Engineer: How does a small helical binder grip a surface that mixes greasy patches with charged side chains?

Analyst: It has to cover the nonpolar parts without stranding the charges. Here the target is a CLASP N-terminal domain-containing protein from Suillineae, possibly a single domain of it. Every structure and binding outcome is computed, with no experiment behind it.

Engineer: The target sequence is: MVAGIRSLSRPINHAMNSERSRLSGSAIELVNALLAGLGSSFEPLVSLFMPTLLGLCGRTNKVFTSRAKACILAVIENTQLPSILPYLADSLTQKSAFLRLVAAEGVLACLNCFNPPDIEKDTRARLIEDVIKLTARDASADVRRAGKMIFEAYKALLPDRVERLVPKDSTHDIHC

The starting 71-residue minibinder is: MSDDSSRSRRFRRKLIKALLRLFERVQELRDEGNSGDGNPEDKKAYKELISAIKAFIHELFYDDFFDDKDD

Backbone model:
């Protein structure tokens, strides 16, 4: 199953990237069907489809962006794979405010869906801390608000690490 | 058949449905391109996608299900 889908990844990604909305939509439907059936077995496919899905969130036409966002959230919810986090974090430096918001909301969804041991690893904790810092400085108020929610979720999971993140003389700041 | 295969059959059915919808959509666009001024890179991409979908459906349903090697 997965090996066969891997061989389809290039043409499926081309279809998702099409300017023809119905073709792109049908390709995303296929990815959604894979997520529903594979769950965590989707892991080998993450690197093949996540860059394309995130790229679609950077478009101006909301038909493309809303479908891609729903699919990204479906990836998070159906797979619970920590390997998604680097792709979301990388999107926070992109030009599109909507893409940055999807990335921030995606990180929040990861914190809400994933098992705490998967978050507690030092490399993943550092990644989430970097996300908190970056979203706090974002030009978009929506991204900053999502960043506050990420911080609150992270604080509930890993309070000891939060003490290293927040300066002690900061009493009411939105800084993490 | 057991209830354990019920989830697998539901997944296979949903996957086949999604594949057939994508296949139909690509064929419609290929037919438009053949009658019009289609972008050469789009024509290549549609042909590649059709071939990939056929190969994958063939893998799912064994060799005797469908043996059309339309390029």
């Amino acid at each position: 199953m997965v090996a066969g889908i891997r061989s389809l990844s290039r043409p499926i990604n081309h279809a998702m990237n099409s300017e023809r909305s119905r073709l792109s939509g049908s390709a995303i439907e296929l990815v959604n069907a894979l997520l529903a059936g594979l769950g965590s077995s989707f892991e080998p496919l993450v690197s093949l489809f996540m860059p394309t899905l995130l790229g679609l969130c950077g478009r101006t036409n909301k038909v493309f962006t809303s479908r891609a966002k729903a699919c990204i959230l479906a990836v998070i919810e159906n797979t619970q794979l920590p390997s998604i986090l680097p792709y979301l974090a990388d999107s926070l430096t992109q030009k599109s405010a909507f893409l940055r918001l999807v990335a921030a909301e995606g990180v929040l969804a990861c914190l809400n869906c994933f098992n705490p041991p998967d978050i507690e690893k030092d490399t993943r904790a550092r990644l989430i801390e970097d996300v908190i810092k970056l979203t706090a400085r974002d030009a978009s108020a929506d991204v900053r608000r999502a960043g506050k929610m990420i911080f609150e979720a992270y604080k509930a999971l890993l309070p000891d690490r939060v003490e290293r993140l927040v300066p002690k003389d900061s009493t009411h700041d939105i800084h993490c | 058949m057991s209830d354990d295969s019920s989830r697998s059959r539901r997944f296979r059915r949903k996957l086949i449905k999604a594949l057939l919808r994508l296949f139909e959509r690509v064929q419609e666009l290929r037919d438009e391109g053949n009658s019009g001024d289609g972008n050469p890179e789009d024509k290549k991409a549609y042909k590649e996608l059709i071939s990939a979908i056929k190969a994958f459906i063939h893998e799912l349903f064994y060799d005797d299900f469908f043996d059309d090697k339309d390029d």

Each design alters the incumbent, the best binder so far. What happens to binding with glutamine in place of Glu28?

Analyst: Predicted binding decreases. Glu28, on the binder's first helix, forms a salt bridge with the target's Arg22. Neutral glutamine leaves no dependable pose, suggesting that the charge matters.

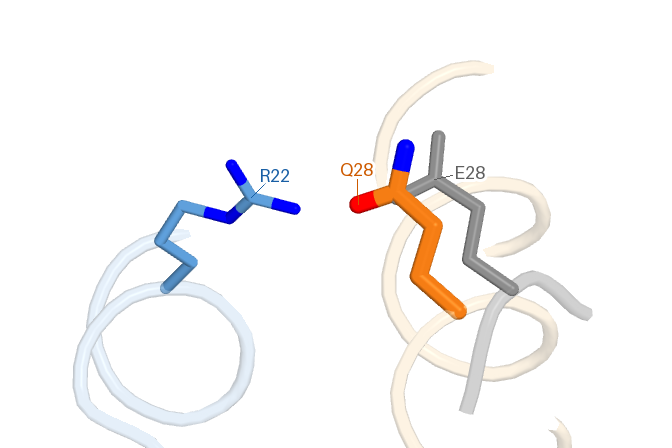
Glutamine in place of Glu28, overlaid on the earlier pose near the target's Arg22, with the old side chain gray, the new orange and target residues blue. Here and below, any dashes link polar atoms that lie close in one sampled model; only those that persist from model to model count as bonds in the text.

Engineer: Is tyrosine in place of Phe11 an improvement?

Analyst: No, a large predicted step backward. Phe11, on the first helix, rests against the target's Gly37 and Leu38. With tyrosine the placement becomes uncertain, perhaps because a hydroxyl suits that nonpolar patch poorly.

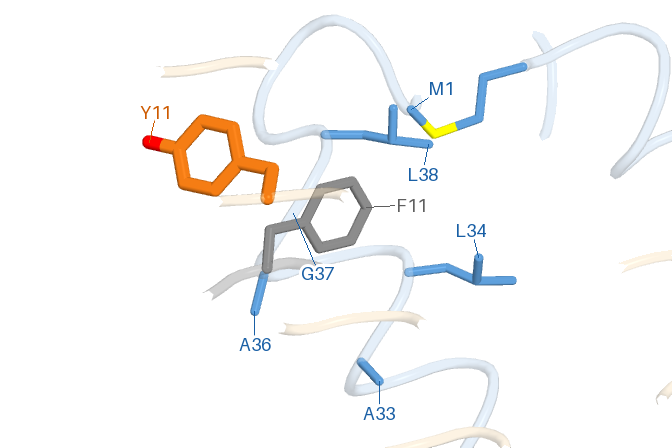
Tyrosine in place of Phe11, near the target's Leu34, Gly37 and Leu38.

Engineer: True or false: arginine in place of Ala52 favors binding.

Analyst: True, as modelled, and it becomes the incumbent. Ala52, on the second helix, touches the target's Leu8. Arginine keeps that contact and hydrogen-bonds to the backbone of the target's Ser7, a likely source of the gain.

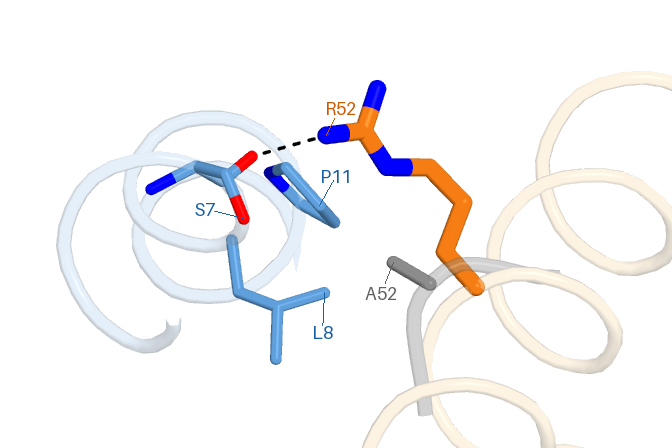
Arginine in place of Ala52, near the target's Ser7 and Leu8.

Engineer: Is binding preserved with threonine in place of Phe56?

Analyst: No, it is predicted to fall sharply. This second-helix ring covers the target's Gly4, Ile5 and Leu8. Threonine yields no reliable complex, probably being too small and polar to fill in.

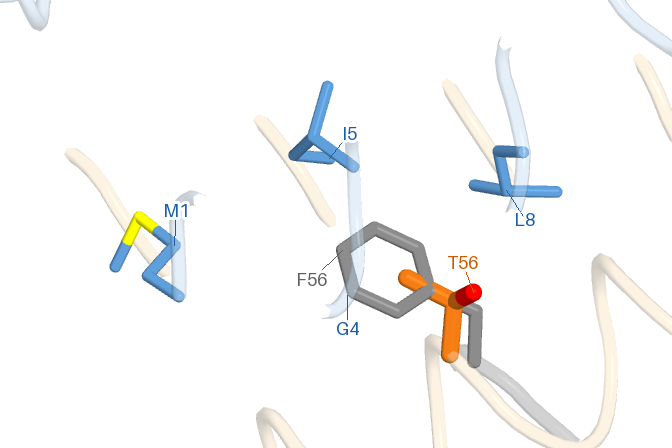
Threonine in place of Phe56, near the target's Gly4, Ile5 and Leu8.

Engineer: What does alanine in place of Leu49 do?

Analyst: Predicted binding increases greatly, making this the incumbent. Both side chains meet the target's Pro11, and the binder's Glu48 regains the salt bridge to the target's Arg10 that it has in the starting design. Less bulk may let the second helix sit better.

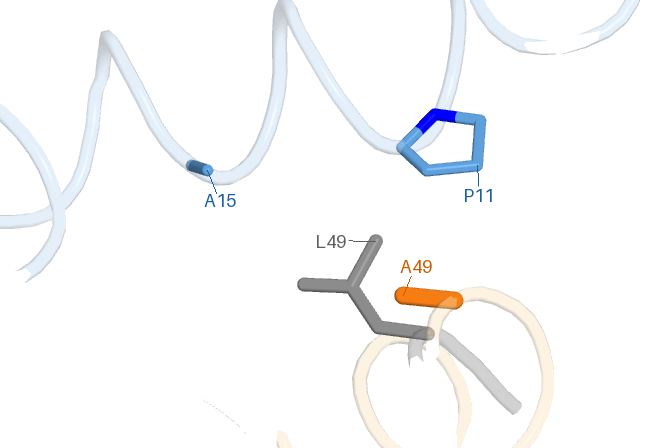
Alanine in place of Leu49, near the target's Pro11 and Ala15.

Engineer: Does threonine in place of Ala45 improve on that?

Analyst: No, the prediction is much worse. Either residue touches the target's His14, but with threonine the binder's Glu48 loses its salt bridge. The branched side chain may nudge the second helix out of position.

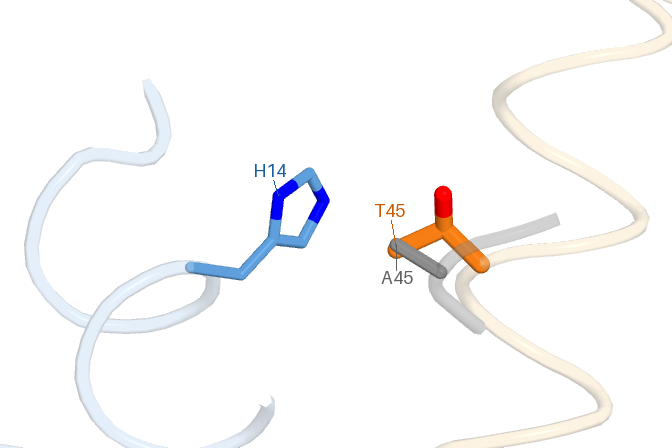
Threonine in place of Ala45, beside the target's His14.

Engineer: True or false: aspartate in place of both Glu32 and Glu48, with alanine in place of Arg52, favors binding.

Analyst: False; the predictions strongly disfavor it. The salt bridges to the target's Arg20 and Arg10 disappear, as does the hydrogen bond to its Ser7. Ala52 only grazes the target's Leu8, and the binder's Ala45 leaves His14. No single substitution can be blamed.

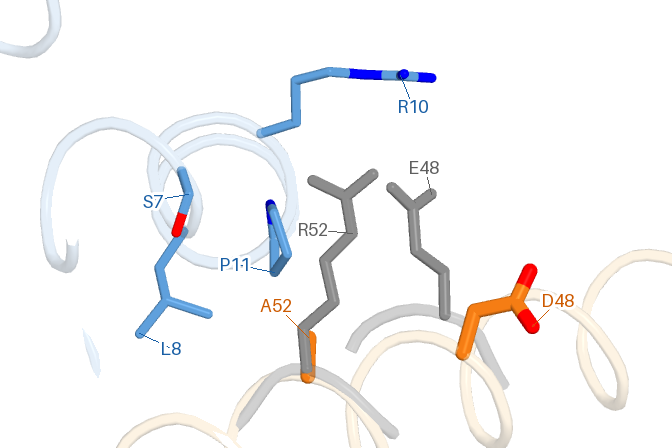
Alanine in place of Arg52 and aspartate in place of Glu48, near the target's Ser7, Leu8 and Arg10.

Engineer: Does binding survive valine in place of both Ala18 and Leu22, plus arginine in place of Ala45?

Analyst: No, predicted binding drops steeply. The original residues contact the target's Leu30, its Ser26 and Ala27, and its His14, respectively. The variant has no trustworthy pose. Valine is a poor helix former and arginine is bulky, but their effects cannot be separated.

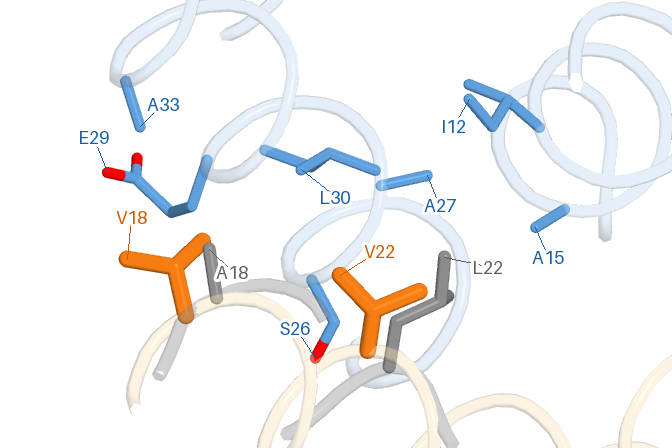
Valine in place of Leu22 and Ala18, overlaid on the earlier pose near the target's Ser26, Ala27 and Leu30.

Engineer: What happens with alanine in place of Arg21?

Analyst: Predicted binding decreases greatly. Arg21 pairs with the target's Glu29 in the starting design, but in the incumbent it merely brushes the target's Ser26, as alanine does. These contacts do not explain the loss.

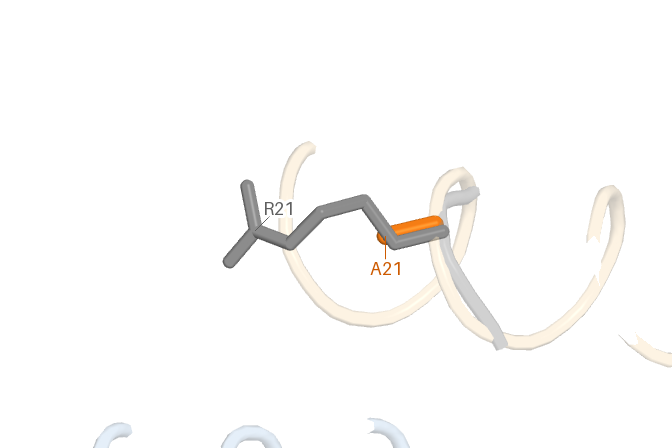
Alanine in place of Arg21, with no target residue close enough to draw.

Engineer: Is aspartate in place of Glu32, alone, an improvement?

Analyst: No, a big step backward in the predictions. Aspartate, one carbon shorter, loses the salt bridge to the target's Arg20, and the binder's Glu48 loses its bridge too. Reach seems to matter in this incumbent.

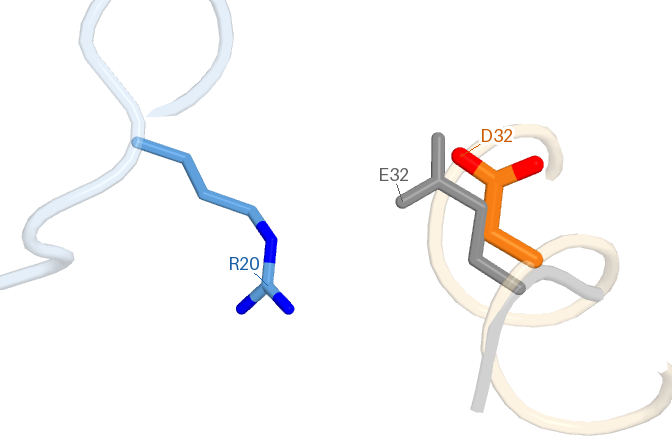
Aspartate in place of Glu32, near the target's Arg20.

Engineer: True or false: leucine in place of Phe11, phenylalanine in place of Glu48 and isoleucine in place of Ala49 together favor binding.

Analyst: False; expected binding is far weaker. In the incumbent, Phe11 spans the target's Met1, Leu34, Gly37 and Leu38, Glu48 pairs with its Arg10, and Ala49 meets its Pro11. Changing all three leaves no credible pose and no isolated cause.

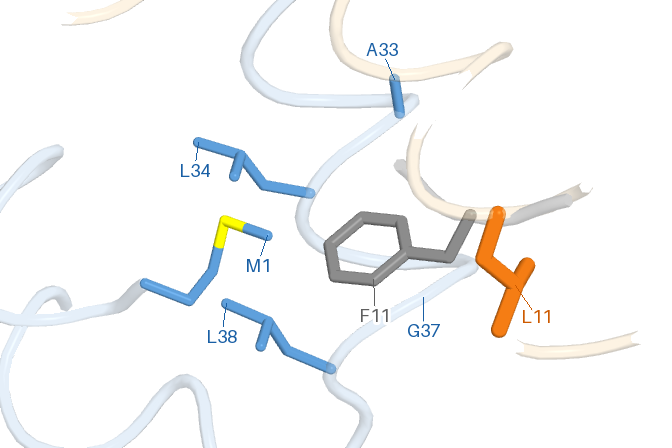
Leucine in place of Phe11, overlaid on the earlier pose near the target's Met1, Leu34, Gly37 and Leu38.

Engineer: Is binding preserved with glutamate in place of Arg25?

Analyst: No, the model has it reduced. Arg25 lies against the target's Leu23 and like-charged Arg22. Glutamate keeps both contacts and adds a salt bridge to Arg22, but the binder's Ala45 and Glu48 lose their partners. Those second-helix losses apparently outweigh the local gain.

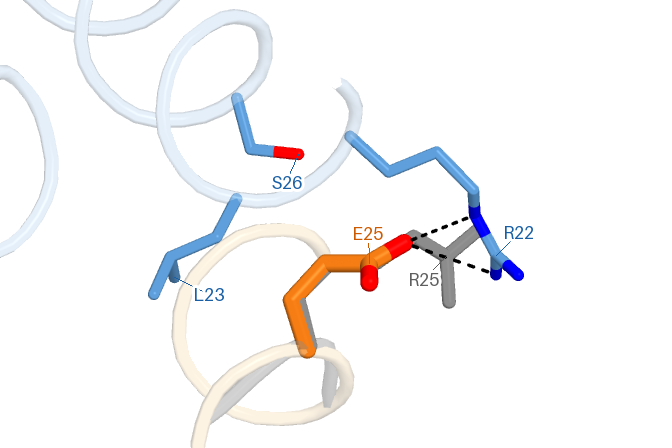
Glutamate in place of Arg25, near the target's Arg22 and Leu23.

Engineer: What does tryptophan in place of Phe56 do?

Analyst: Predicted binding falls a long way, and the docking becomes unreliable. Since threonine also fares badly, the patch at the target's Gly4, Ile5 and Leu8 seems to suit phenylalanine's size and shape.

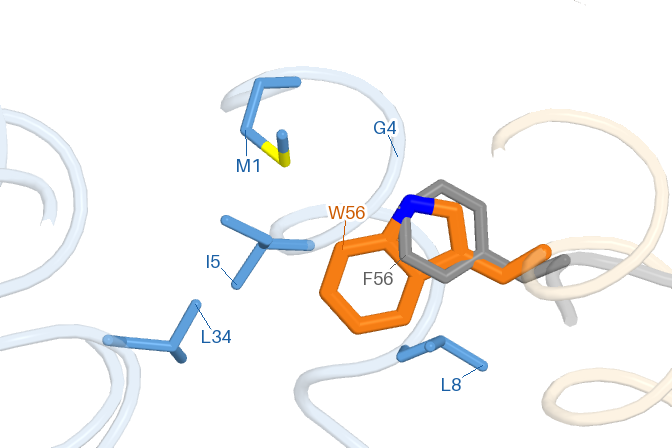
Tryptophan in place of Phe56, near the target's Gly4, Ile5 and Leu8.

Engineer: Does phenylalanine in place of Glu48, by itself, beat the incumbent?

Analyst: No, it is predicted to be far worse, with no convincing pose. A neutral ring cannot replace the salt bridge to the target's Arg10, which plausibly helps anchor the second helix.

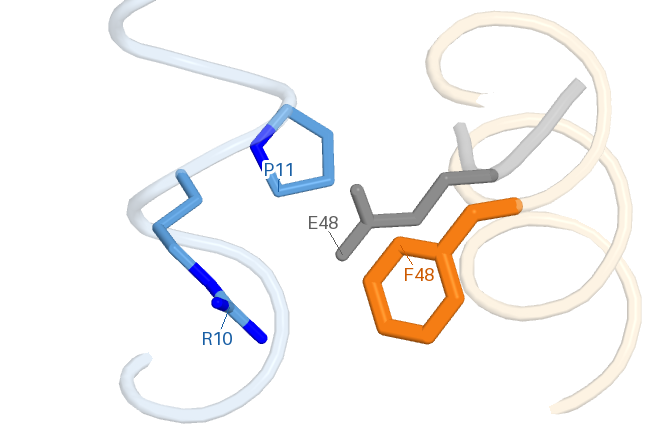
Phenylalanine in place of Glu48, near the target's Arg10 and Pro11.

Engineer: True or false: lysine in place of Ala18, alanine in place of Leu29 and isoleucine in place of Asp64 favor binding.

Analyst: True, by prediction, and all three carry forward. Lys18 keeps alanine's contact with the target's Leu30 and reaches its Glu29, though without a salt bridge. Ala29 retains the target's Arg20 but gives up Leu23. Position 64 has no lasting target contact either way. The credit belongs to the set.

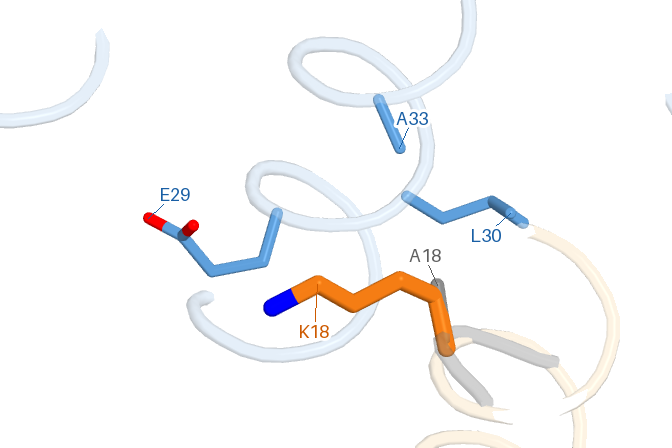
Lysine in place of Ala18, near the target's Glu29 and Leu30.

Engineer: In this incumbent, is binding preserved with aspartate in place of Glu32?

Analyst: Yes, predicted binding is essentially preserved, though the incumbent keeps glutamate. This time aspartate nestles against the target's Arg20 and holds the salt bridge. The smaller Ala29 nearby may make room, so the cost of a shorter acid appears to depend on its surroundings.

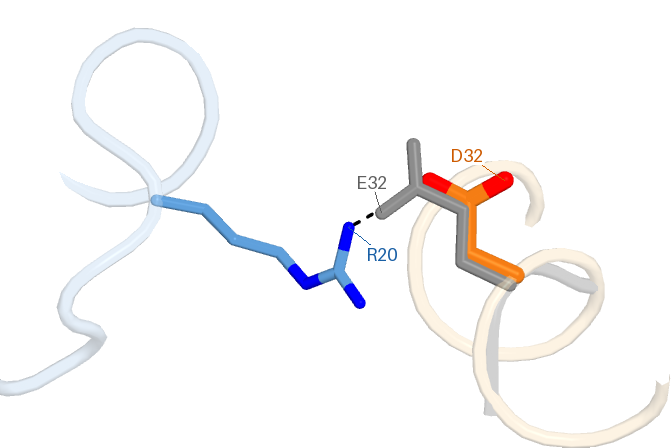
Aspartate in place of Glu32, beside the target's Arg20.

Engineer: What happens with histidine in place of Leu15 and methionine in place of both Arg25 and Ala49?

Analyst: Predicted binding decreases greatly, and the binder docks differently. Position 15 trades the target's Met1, Leu30 and Leu34 for Pro11. Position 25 moves from its Arg22 and Leu23 to Met1, and position 49 from its Pro11 to Ala33, Leu34 and Gly37. Which substitution drives the shift is unclear.

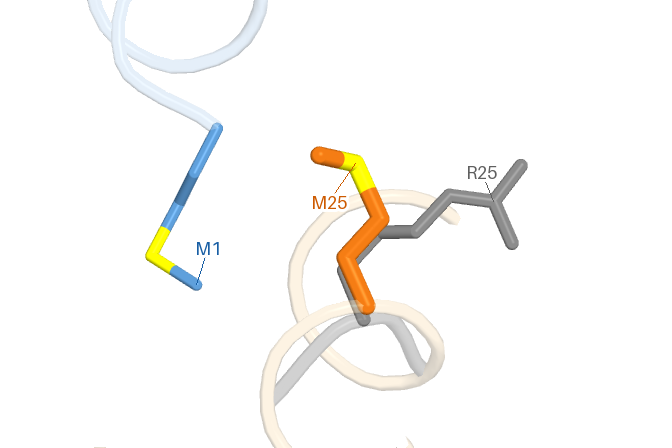
Methionine in place of Arg25, near the target's Met1, with the old binder overlaid on the new pose.

Engineer: Is tryptophan in place of Leu19 an improvement?

Analyst: No, a major predicted setback. Leu19 touches the target's Leu30; tryptophan adds its Ile5, Leu8 and Ile12, and the binder's Tyr46 picks up the target's Leu23. However, the binder's Glu48 and Ala49 lose Arg10 and Pro11. The large ring may wedge the second helix away.

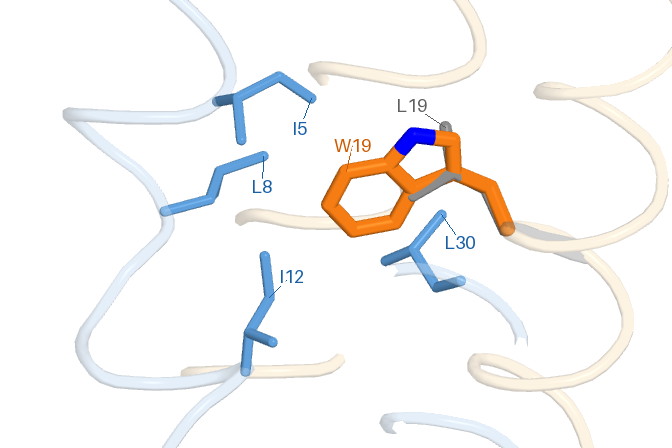
Tryptophan in place of Leu19, among the target's Ile5, Leu8, Ile12 and Leu30.

Engineer: Which design is best overall?

Analyst: The one carrying Lys18, Ala29, Ala49, Arg52 and Ile64. It has a confidently modelled interface and is predicted to bind far better than the start.

Its sequence is: MSDDSSRSRRFRRKLIKKLLRLFERVQEARDEGNSGDGNPEDKKAYKEAISRIKAFIHELFYDIFFDDKDD

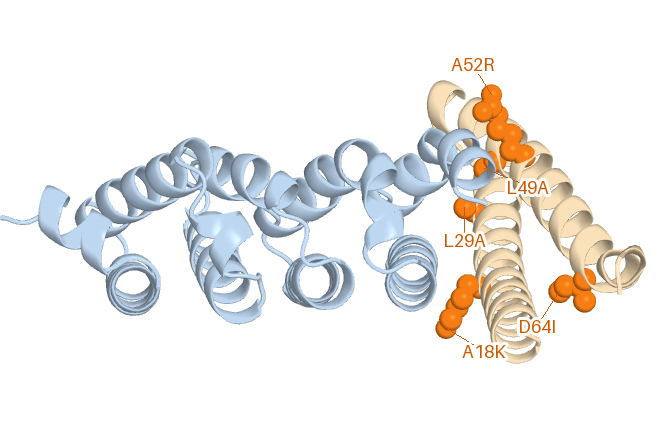
The final complex, with the target pale blue, the binder pale orange and side chains that differ from the start as orange spheres.

Engineer: So what does this target want from a binder?

Analyst: The predictions favor a nonpolar core of well-matched size: the binder's Phe11 and Phe56, with Leu15, Leu19 and Leu22, covering the target's Met1 to Leu8 and Ser26 to Leu38 surfaces. They favor alanine at binder positions 45 and 49, facing the target's His14 and Pro11, and arginine at 52 to reach its Ser7 backbone. Acids at binder positions 32 and 48 pair with the target's Arg20 and Arg10. The binder's Glu28, Arg21 and Arg25 are also worth keeping, although the final contacts do not show why.

They disfavor replacing either core phenylalanine, adding bulk at 19, 45 or 49, and gaining a local contact at the expense of the second helix's hold on the target.